The starting design was a nanobody modelled against a largely helical face of a carrier domain-containing protein from Actinomycetes.

Target sequence: MPDTTDTRAAIEAAARDQLSLVLVPEVEPEAIDPGADMVAAYGLTSLNKVLFLTEVCEETGVDLAHFTEHDLADMKTLGDVTEALARHHHATTGA

Starting nanobody: QVQLQESGGGLEQPGGSLRLSCATSGVFLIIYTTGWYRQAPGKQRELVATFAVDGSTNYADFVEGRFTISRDNAKNTVYLQMNGLRPEDTAVYYCHATRLTRPGRPLKEYWGQGTQVTVSS

Predicted complex (target, then binder):
Amino acid sequence: MPDTTDTRAAIEAAARDQLSLVLVPEVEPEAIDPGADMVAAYGLTSLNKVLFLTEVCEETGVDLAHFTEHDLADMKTLGDVTEALARHHHATTGA
Amino acid sequence: QVQLQESGGGLEQPGGSLRLSCATSGVFLIIYTTGWYRQAPGKQRELVATFAVDGSTNYADFVEGRFTISRDNAKNTVYLQMNGLRPEDTAVYYCHATRLTRPGRPLKEYWGQGTQVTVSS
């Protein structure tokens, strides 16, 4: 059976990788502060936020349909992303 | 689950207008190049219009300024406003969405099931 800690860790790792790939200047996945506001600390654009979240959802099996644009706007930190996706990971199998 | 669902097709007279809609779920269209293709019986599917991620549009030559593609990001919907309809516009119209991924990863591409547009002669 999946361990909630392992699932959250896998989601966080995927989110770190995908966020790193859309940031300019590039920030290594390990260097990303999970508590930092991604816009303020790293200059994340709205477009790149949607792209990054789309890639994380595809990689982790979370169905993006759970989220509205308002929900995405409320995810301000990597920690927010990890928590939101982890919450829905066990509810989605149809993506 | 990604779904693209077209609506707004039907029967129209020459010179008339139709507005096609493509409602989408399971994606946010802002990161996709979206578009409309059409296929008449016995012909290959052909591009009608595209709406790129950067907001630029492109139209097939046969459109001749008669159609306008647009996108409503809040409604996650793309539209094709069709004016000055002609009998040769008769076809099934398909919504299409695609985005590039990182190099070495597959292209993401989705098609709707199509909506019939018929322009009487």
């Amino acid at each position: 059976m999946p361990d909630t800690t392992d699932t959250r860790a896998a989601i966080e790792a995927a989110a770190r990788d995908q966020l790193s790939l859309v940031l300019v200047p590039e920030v290594e996945p390990e260097a990303i502060d999970p508590g930092a506001d991604m816009v303020a600390a790293y200059g994340l654009t709205s477009l790149n936020k949607v792209l990054f979240l789309t890639e994380v959802c595809e990689e982790t099996g979370v169905d993006l349909a759970h989220f509205t644009e308002h929900d995405l706007a409320d995810m301000k930190t990597l920690g927010d992303v990890t928590e939101a996706l982890a919450r829905h990971h066990h509810a989605t199998t149809g993506a | 689950q990604v779904q693209l669902q077209e609506s707004g097709g039907g029967l129209e007279q020459p010179g008339g207008s139709l507005r096609l809609s493509c409602a989408t779920s399971g994606v946010f269209l802002i990161i996709y190049t979206t578009g409309w293709y059409r296929q008449a019986p016995g012909k290959q599917r052909e591009l009608v219009a595209t709406f790129a991620v950067d907001g630029s549009t492109n139209y097939a030559d046969f459109v001749e300024g008669r159609f306008t593609i647009s996108r409503d990001n809040a409604k996650n919907t793309v539209y094709l406003q069709m004016n000055g309809l002609r009998p040769e516009d008769t076809a099934v119209y398909y919504c299409h969405a695609t985005r590039l991924t990182r190099p070495g990863r597959p292209l993401k591409e989705y098609w709707g099931q199509g909506t019939q547009v018929t322009v009487s002669s």

All structures here were computer models, and all effects on binding were predicted from them rather than measured. Numbering runs sequentially along each chain and follows no antibody scheme.

The binder's CDR1 supplied mostly hydrophobic contacts. F28 lay against target V50, L64, T68, E69 and L72, I30 against L47 and V50, and I31 against L47, V50, L51 and T54. V53 of CDR2 also met target L47. In CDR3, R99 formed salt bridges with target E55 and E58, K108 paired with E58, and R102 rested on L21. Framework residue Q1 made a backbone hydrogen bond to target D63.

The first variant, F28Y/I30V, was predicted to be very harmful. It could not be placed reliably on the target, so there were no new contacts to compare. Tyrosine adds a hydroxyl to a ring in mostly nonpolar surroundings, and valine shortens the reach toward target L47 and V50. Either might have been costly.

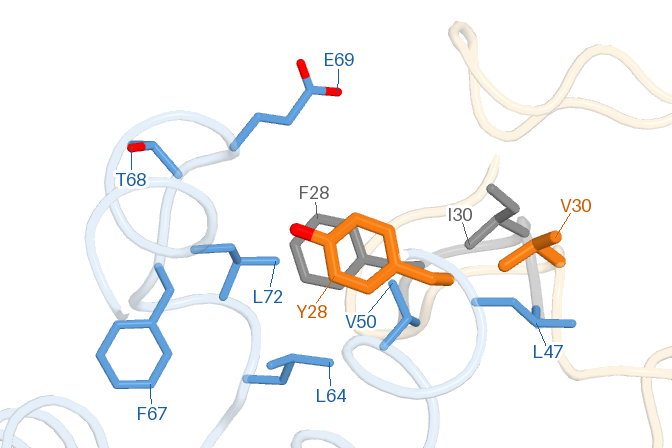
Binder F28Y/I30V, with old side chains in gray, new ones in orange, and target residues including L47, V50, L64 and L72 in blue. These views use one predicted model apiece and draw its polar contacts as dashes; the text goes by what most predictions agree on, which may be fewer bonds.

R102I/Y110D was predicted to be harmless, though no improvement, and the starting design remained the current lead. I102 kept the contact with target L21 and added V22, L51 and E55, while D110 lost the tyrosine's faint contact with E58. Binder R99 also gained packing against target T54, and binder L100 against L47. A hydrophobic residue at 102 was therefore tolerated, at least in this pair.

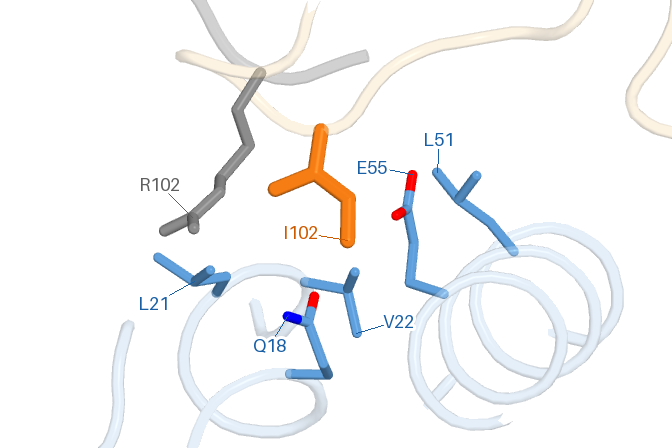
Binder R102I beside target Q18, L21, V22, L51 and E55.

With V27I/K108L, predicted affinity decreased sharply. Binder V27 had only grazed target L64, whereas K108 had formed a salt bridge with E58. Leucine cannot make that charge pair, which suggests a cause, but the variant gave no dependable structure in which to check it.

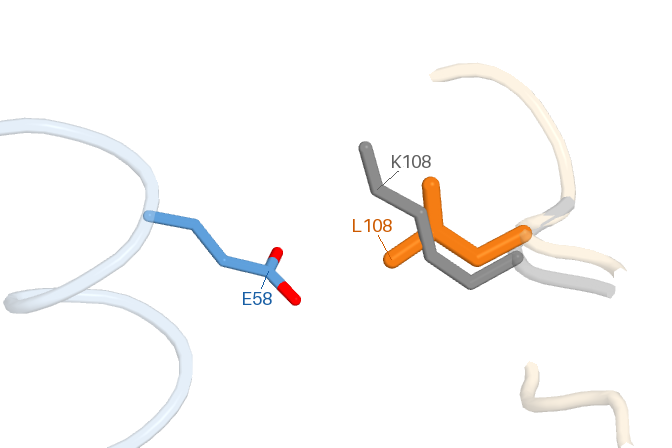
Binder K108L with target E58.

G26D/T101P was predicted to be helpful and became the current lead. Neither site made much contact: G26 had skimmed target L64 and A65, D26 skimmed only L64, and P101 lost the threonine's light touch on E55. Elsewhere, binder R99 and R102 both gained packing against target L51, and R102 formed a salt bridge with E55, while binder F28 left T68. Replacing glycine and introducing proline both restrict a backbone, so the loops may have been better positioned, although the two effects could not be separated.

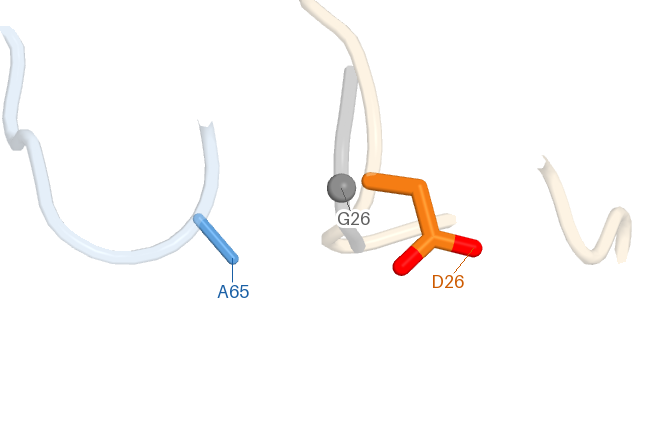
Binder G26D near target A65.

The modelled interface deteriorated badly with R99M/Y110K. Binder R99 had lain against target L51 and bridged to E55 and E58, but methionine only packed against T54. K110 made no lasting contact, and binder R102 came away from target L21 and L51. Added packing by binder F28 and I30 did not compensate. Losing the positive charge beside the glutamates was a likely cause.

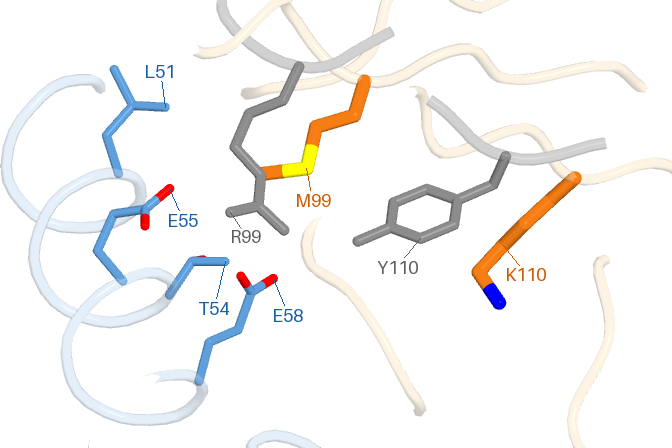
Binder R99M/Y110K with target L51, T54, E55 and E58.

The single substitution Y32G was predicted to be severely harmful and left the binding position uncertain. The tyrosine had made only marginal contact with target T54, too little to explain the result. Its ring may have supported the binder's own loops, which glycine would leave more mobile.

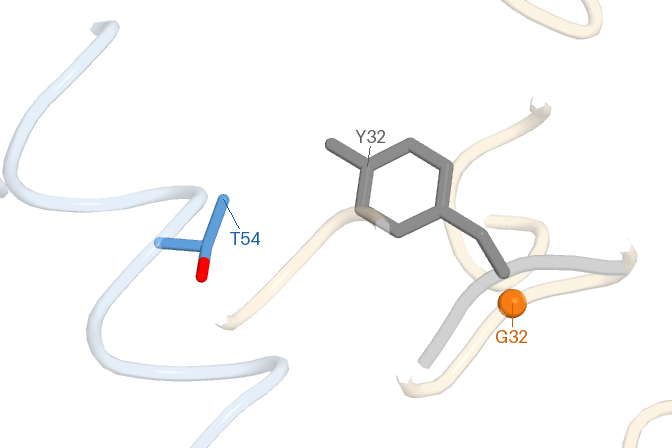
Binder Y32G, overlaid on the earlier design's pose, near target T54.

K108H greatly decreased predicted affinity. Histidine still reached target E58, but through a hydrogen bond in place of the salt bridge. Binder F28 and I30 gained packing, while I31 lost target L47, R99 lost L51, and R102 lost its bridge to E55. Histidine is shorter than lysine and mostly uncharged at neutral pH, so polarity alone appeared insufficient here.

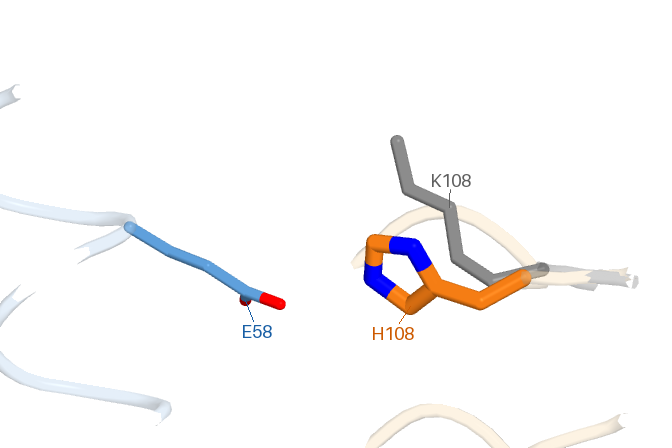
Binder K108H and target E58, with the old binder overlaid on the new pose.

I31F/R105K was predicted to do substantial harm, and no trustworthy complex emerged. Binder I31 had fitted among target L47, V50, L51 and T54, where a rigid phenyl ring may have been too bulky. Binder R105 had paired with target E55 in the current lead, and lysine keeps that charge while changing its reach and geometry. Either substitution could have been responsible.

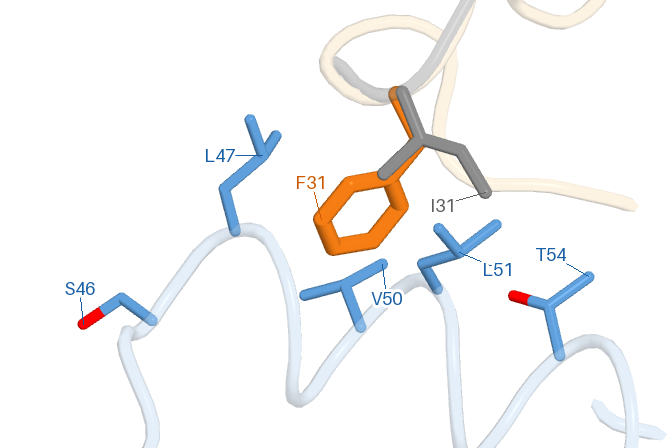
Binder I31F, overlaid on the earlier design's pose, among target S46, L47, V50, L51 and T54.

With Y110L, the modelled interface deteriorated. The tyrosine had just brushed target E58, leucine made no stable contact, and no other contacts changed, so the interface offered little explanation. Since Y110D had been tolerated alongside R102I, tyrosine could not be called indispensable.

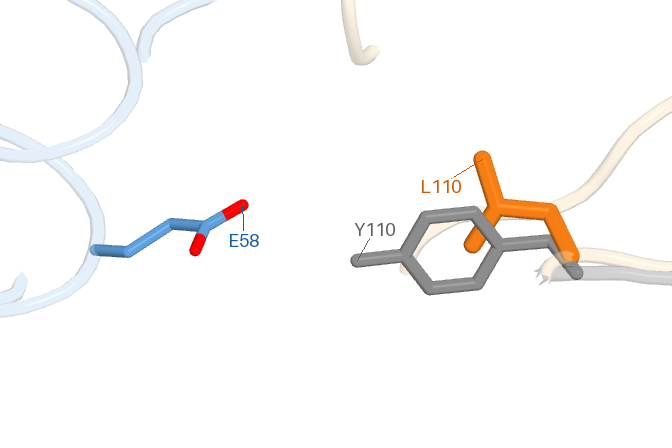
Binder Y110L near target E58.

D26E increased predicted affinity and was carried forward, with P101, in the current lead. Glutamate keeps the negative charge and adds a methylene group. It lightly touched target T54 as well as L64, but the firmer gains lay elsewhere: binder V27 settled against target A65, L100 against L51, and R105 against L21, although binder I31 lost L47. The longer side chain may have acted indirectly, by adjusting how the loops sat.

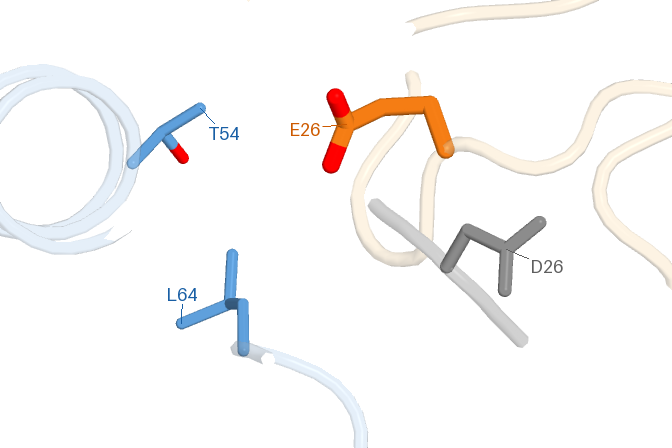
Binder D26E with target T54 and L64.

R99P/R102L brought a steep decrease in predicted affinity, with no reliable placement of the binder. The substitutions removed the arginine at 99, which bridged to target E55 and E58, and the one at 102, which bridged to E55 and by now hydrogen-bonded to Q18. Neither replacement offers charge or a side-chain hydrogen bond donor, and proline might also have distorted CDR3.

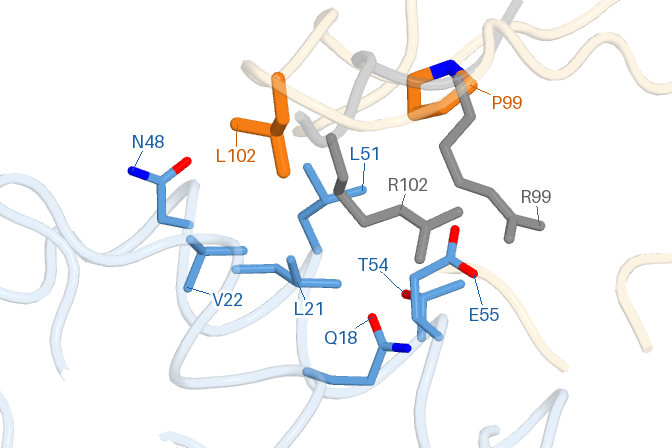
Binder R99P/R102L with target residues including Q18, L21, L51, T54 and E55.

E26G/T98E was predicted to be highly harmful. G26 only grazed target L64, and the packing recently gained by binder V27, L100 and R105 disappeared. Binder I31 returned to target L47 and R105 to E55. This reversal fitted an indirect role for E26. Position 98 made no consistent target contact before or after, so contacts could not explain any part it played.

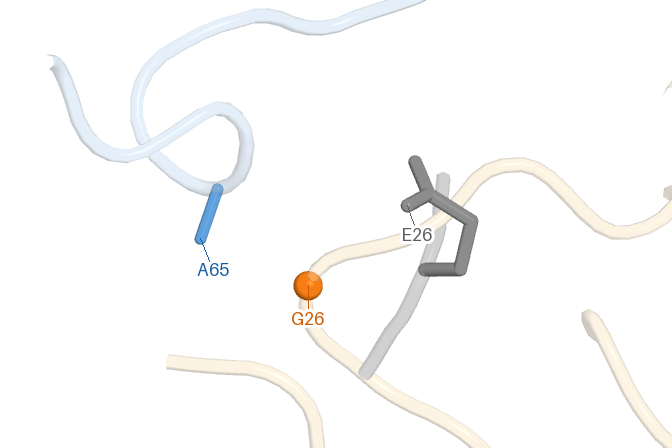
Binder E26G near target A65, with the old binder overlaid on the new pose.

Under R99E, the modelled interface deteriorated drastically. Arginine's packing and its bridges to target E55 and E58 gave way to a faint contact with T54, and the binder shifted. Its F28 gained target F67 and T68, and its R102 gained a bridge to E58 but lost Q18. Binder V27 and L100 left A65 and L47, respectively. This variant isolated position 99, and repulsion from the target's glutamates was the natural inference.

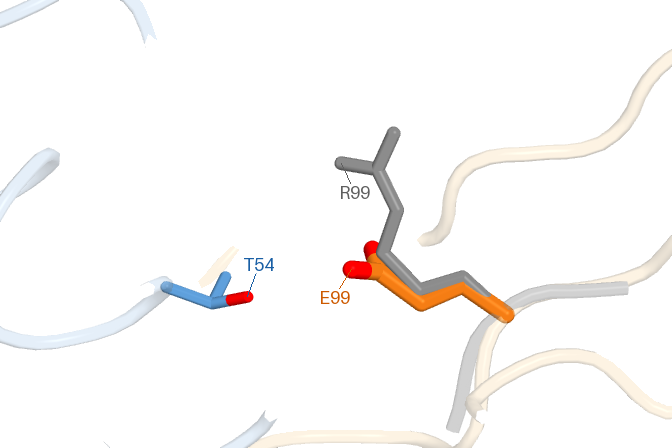
Binder R99E near target T54, with the old binder overlaid on the new pose.

F28W/R102K was predicted to be very harmful, and its bound arrangement remained unresolved. Binder F28 had nestled against target V50, L64 and L72, a site that tryptophan may have overfilled. Lysine at 102 kept the charge but lacked the broad guanidinium group suited to engaging target Q18 and E55 together.

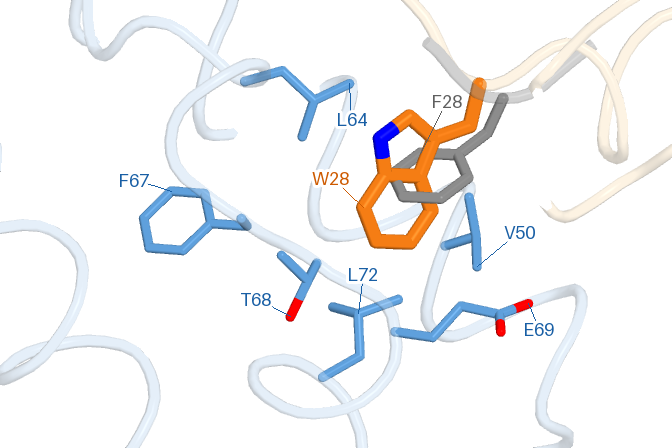
Binder F28W among target V50, L64, F67, T68, E69 and L72.

For I30W/R102K, predicted affinity fell just as decisively, again without a dependable complex. Tryptophan is much larger than the isoleucine that had rested on target L47. Because this variant and the previous one shared R102K, the harm could have come from the lysine, from each tryptophan, or from both kinds of change.

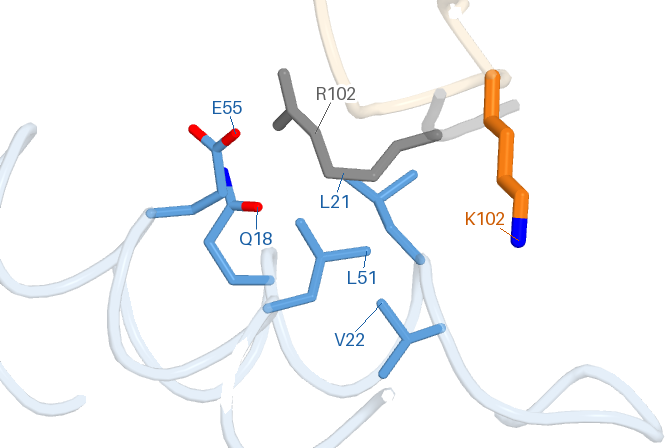
Binder R102K, overlaid on the earlier design's pose, beside target Q18, L21, V22, L51 and E55.

L100E/P101S made the modelled interface much worse. Binder L100 had covered target L47 and L51, whereas glutamate scarcely reached L51. S101 skimmed L51, as proline had, and also E55. Binder R102 lost its interactions with target Q18 and E55. A charge facing nonpolar leucines was probably unfavorable, and removing proline may have loosened the loop.

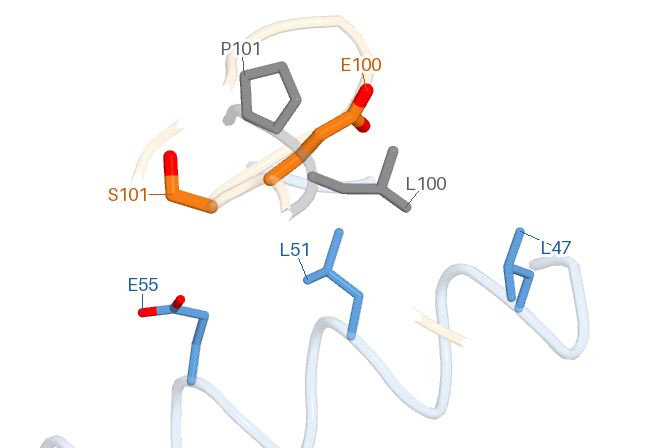
Binder L100E/P101S with target L47, L51 and E55.

E26G/R102L was predicted to be harmful. L102 lay against target L51 and E55 but could not reproduce arginine's hydrogen bond to Q18 or its salt bridge to E55. G26 retained only a light touch on L64, and binder V27 again lost A65, although F28 and I30 gained target T68 and V50. Given the earlier tolerance of isoleucine at 102, the loss could not be assigned to leucine alone.

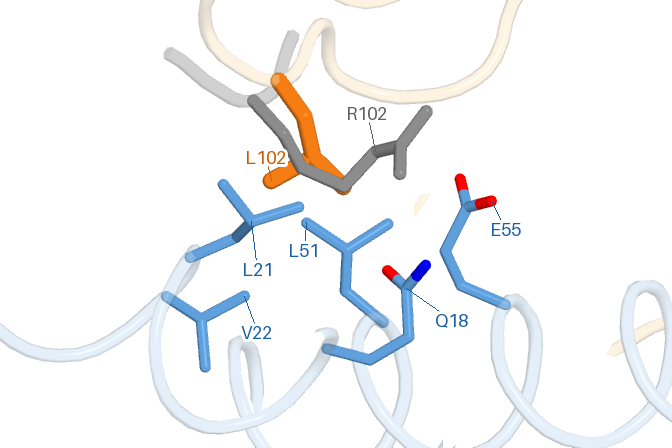
Binder R102L beside target Q18, L21, V22, L51 and E55.

The best design overall carried G26E/T101P relative to the start. Its interface was modelled with confidence and was predicted to be greatly improved.

Final nanobody: QVQLQESGGGLEQPGGSLRLSCATSEVFLIIYTTGWYRQAPGKQRELVATFAVDGSTNYADFVEGRFTISRDNAKNTVYLQMNGLRPEDTAVYYCHATRLPRPGRPLKEYWGQGTQVTVSS

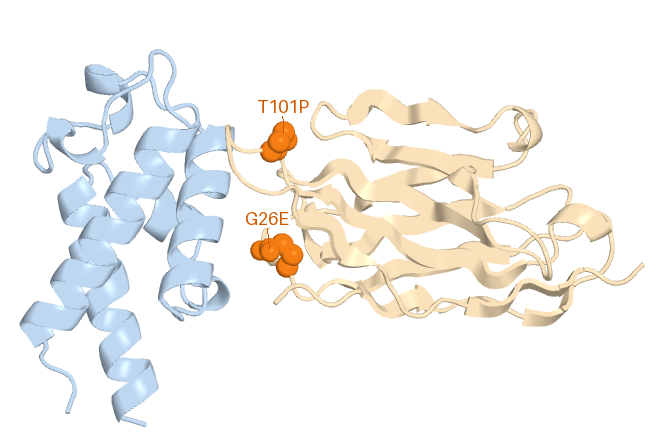
The whole final complex, with the target in pale blue, the binder in pale orange, and the side chains of G26E/T101P as orange spheres.

Against this target, the predictions favored hydrophobic packing beside a group of positive charges. The packing came from binder F28 on target V50, L64 and L72, I31 on V50, L51 and T54, I30 and V53 on L47, L100 on L47 and L51, and V27 on A65. Binder R99 and K108, both finally bridging to target E55 and E58, gave the clearest evidence that long, positive side chains were needed. Binder R102 engaged target Q18 and E55, though its charge seemed less essential, and R105 met D17 and L21. At the binder's margins, the predictions favored glutamate at 26, with proline at 101 as a companion never tested alone.

They argued against removing or reversing the charge at binder positions 99 and 108, and against Y32G and Y110L despite the slight contacts at those sites. With less certainty, because the substitutions came in pairs, they also disfavored larger side chains at 28, 30 and 31, lysine at 102, and an acidic residue at 100.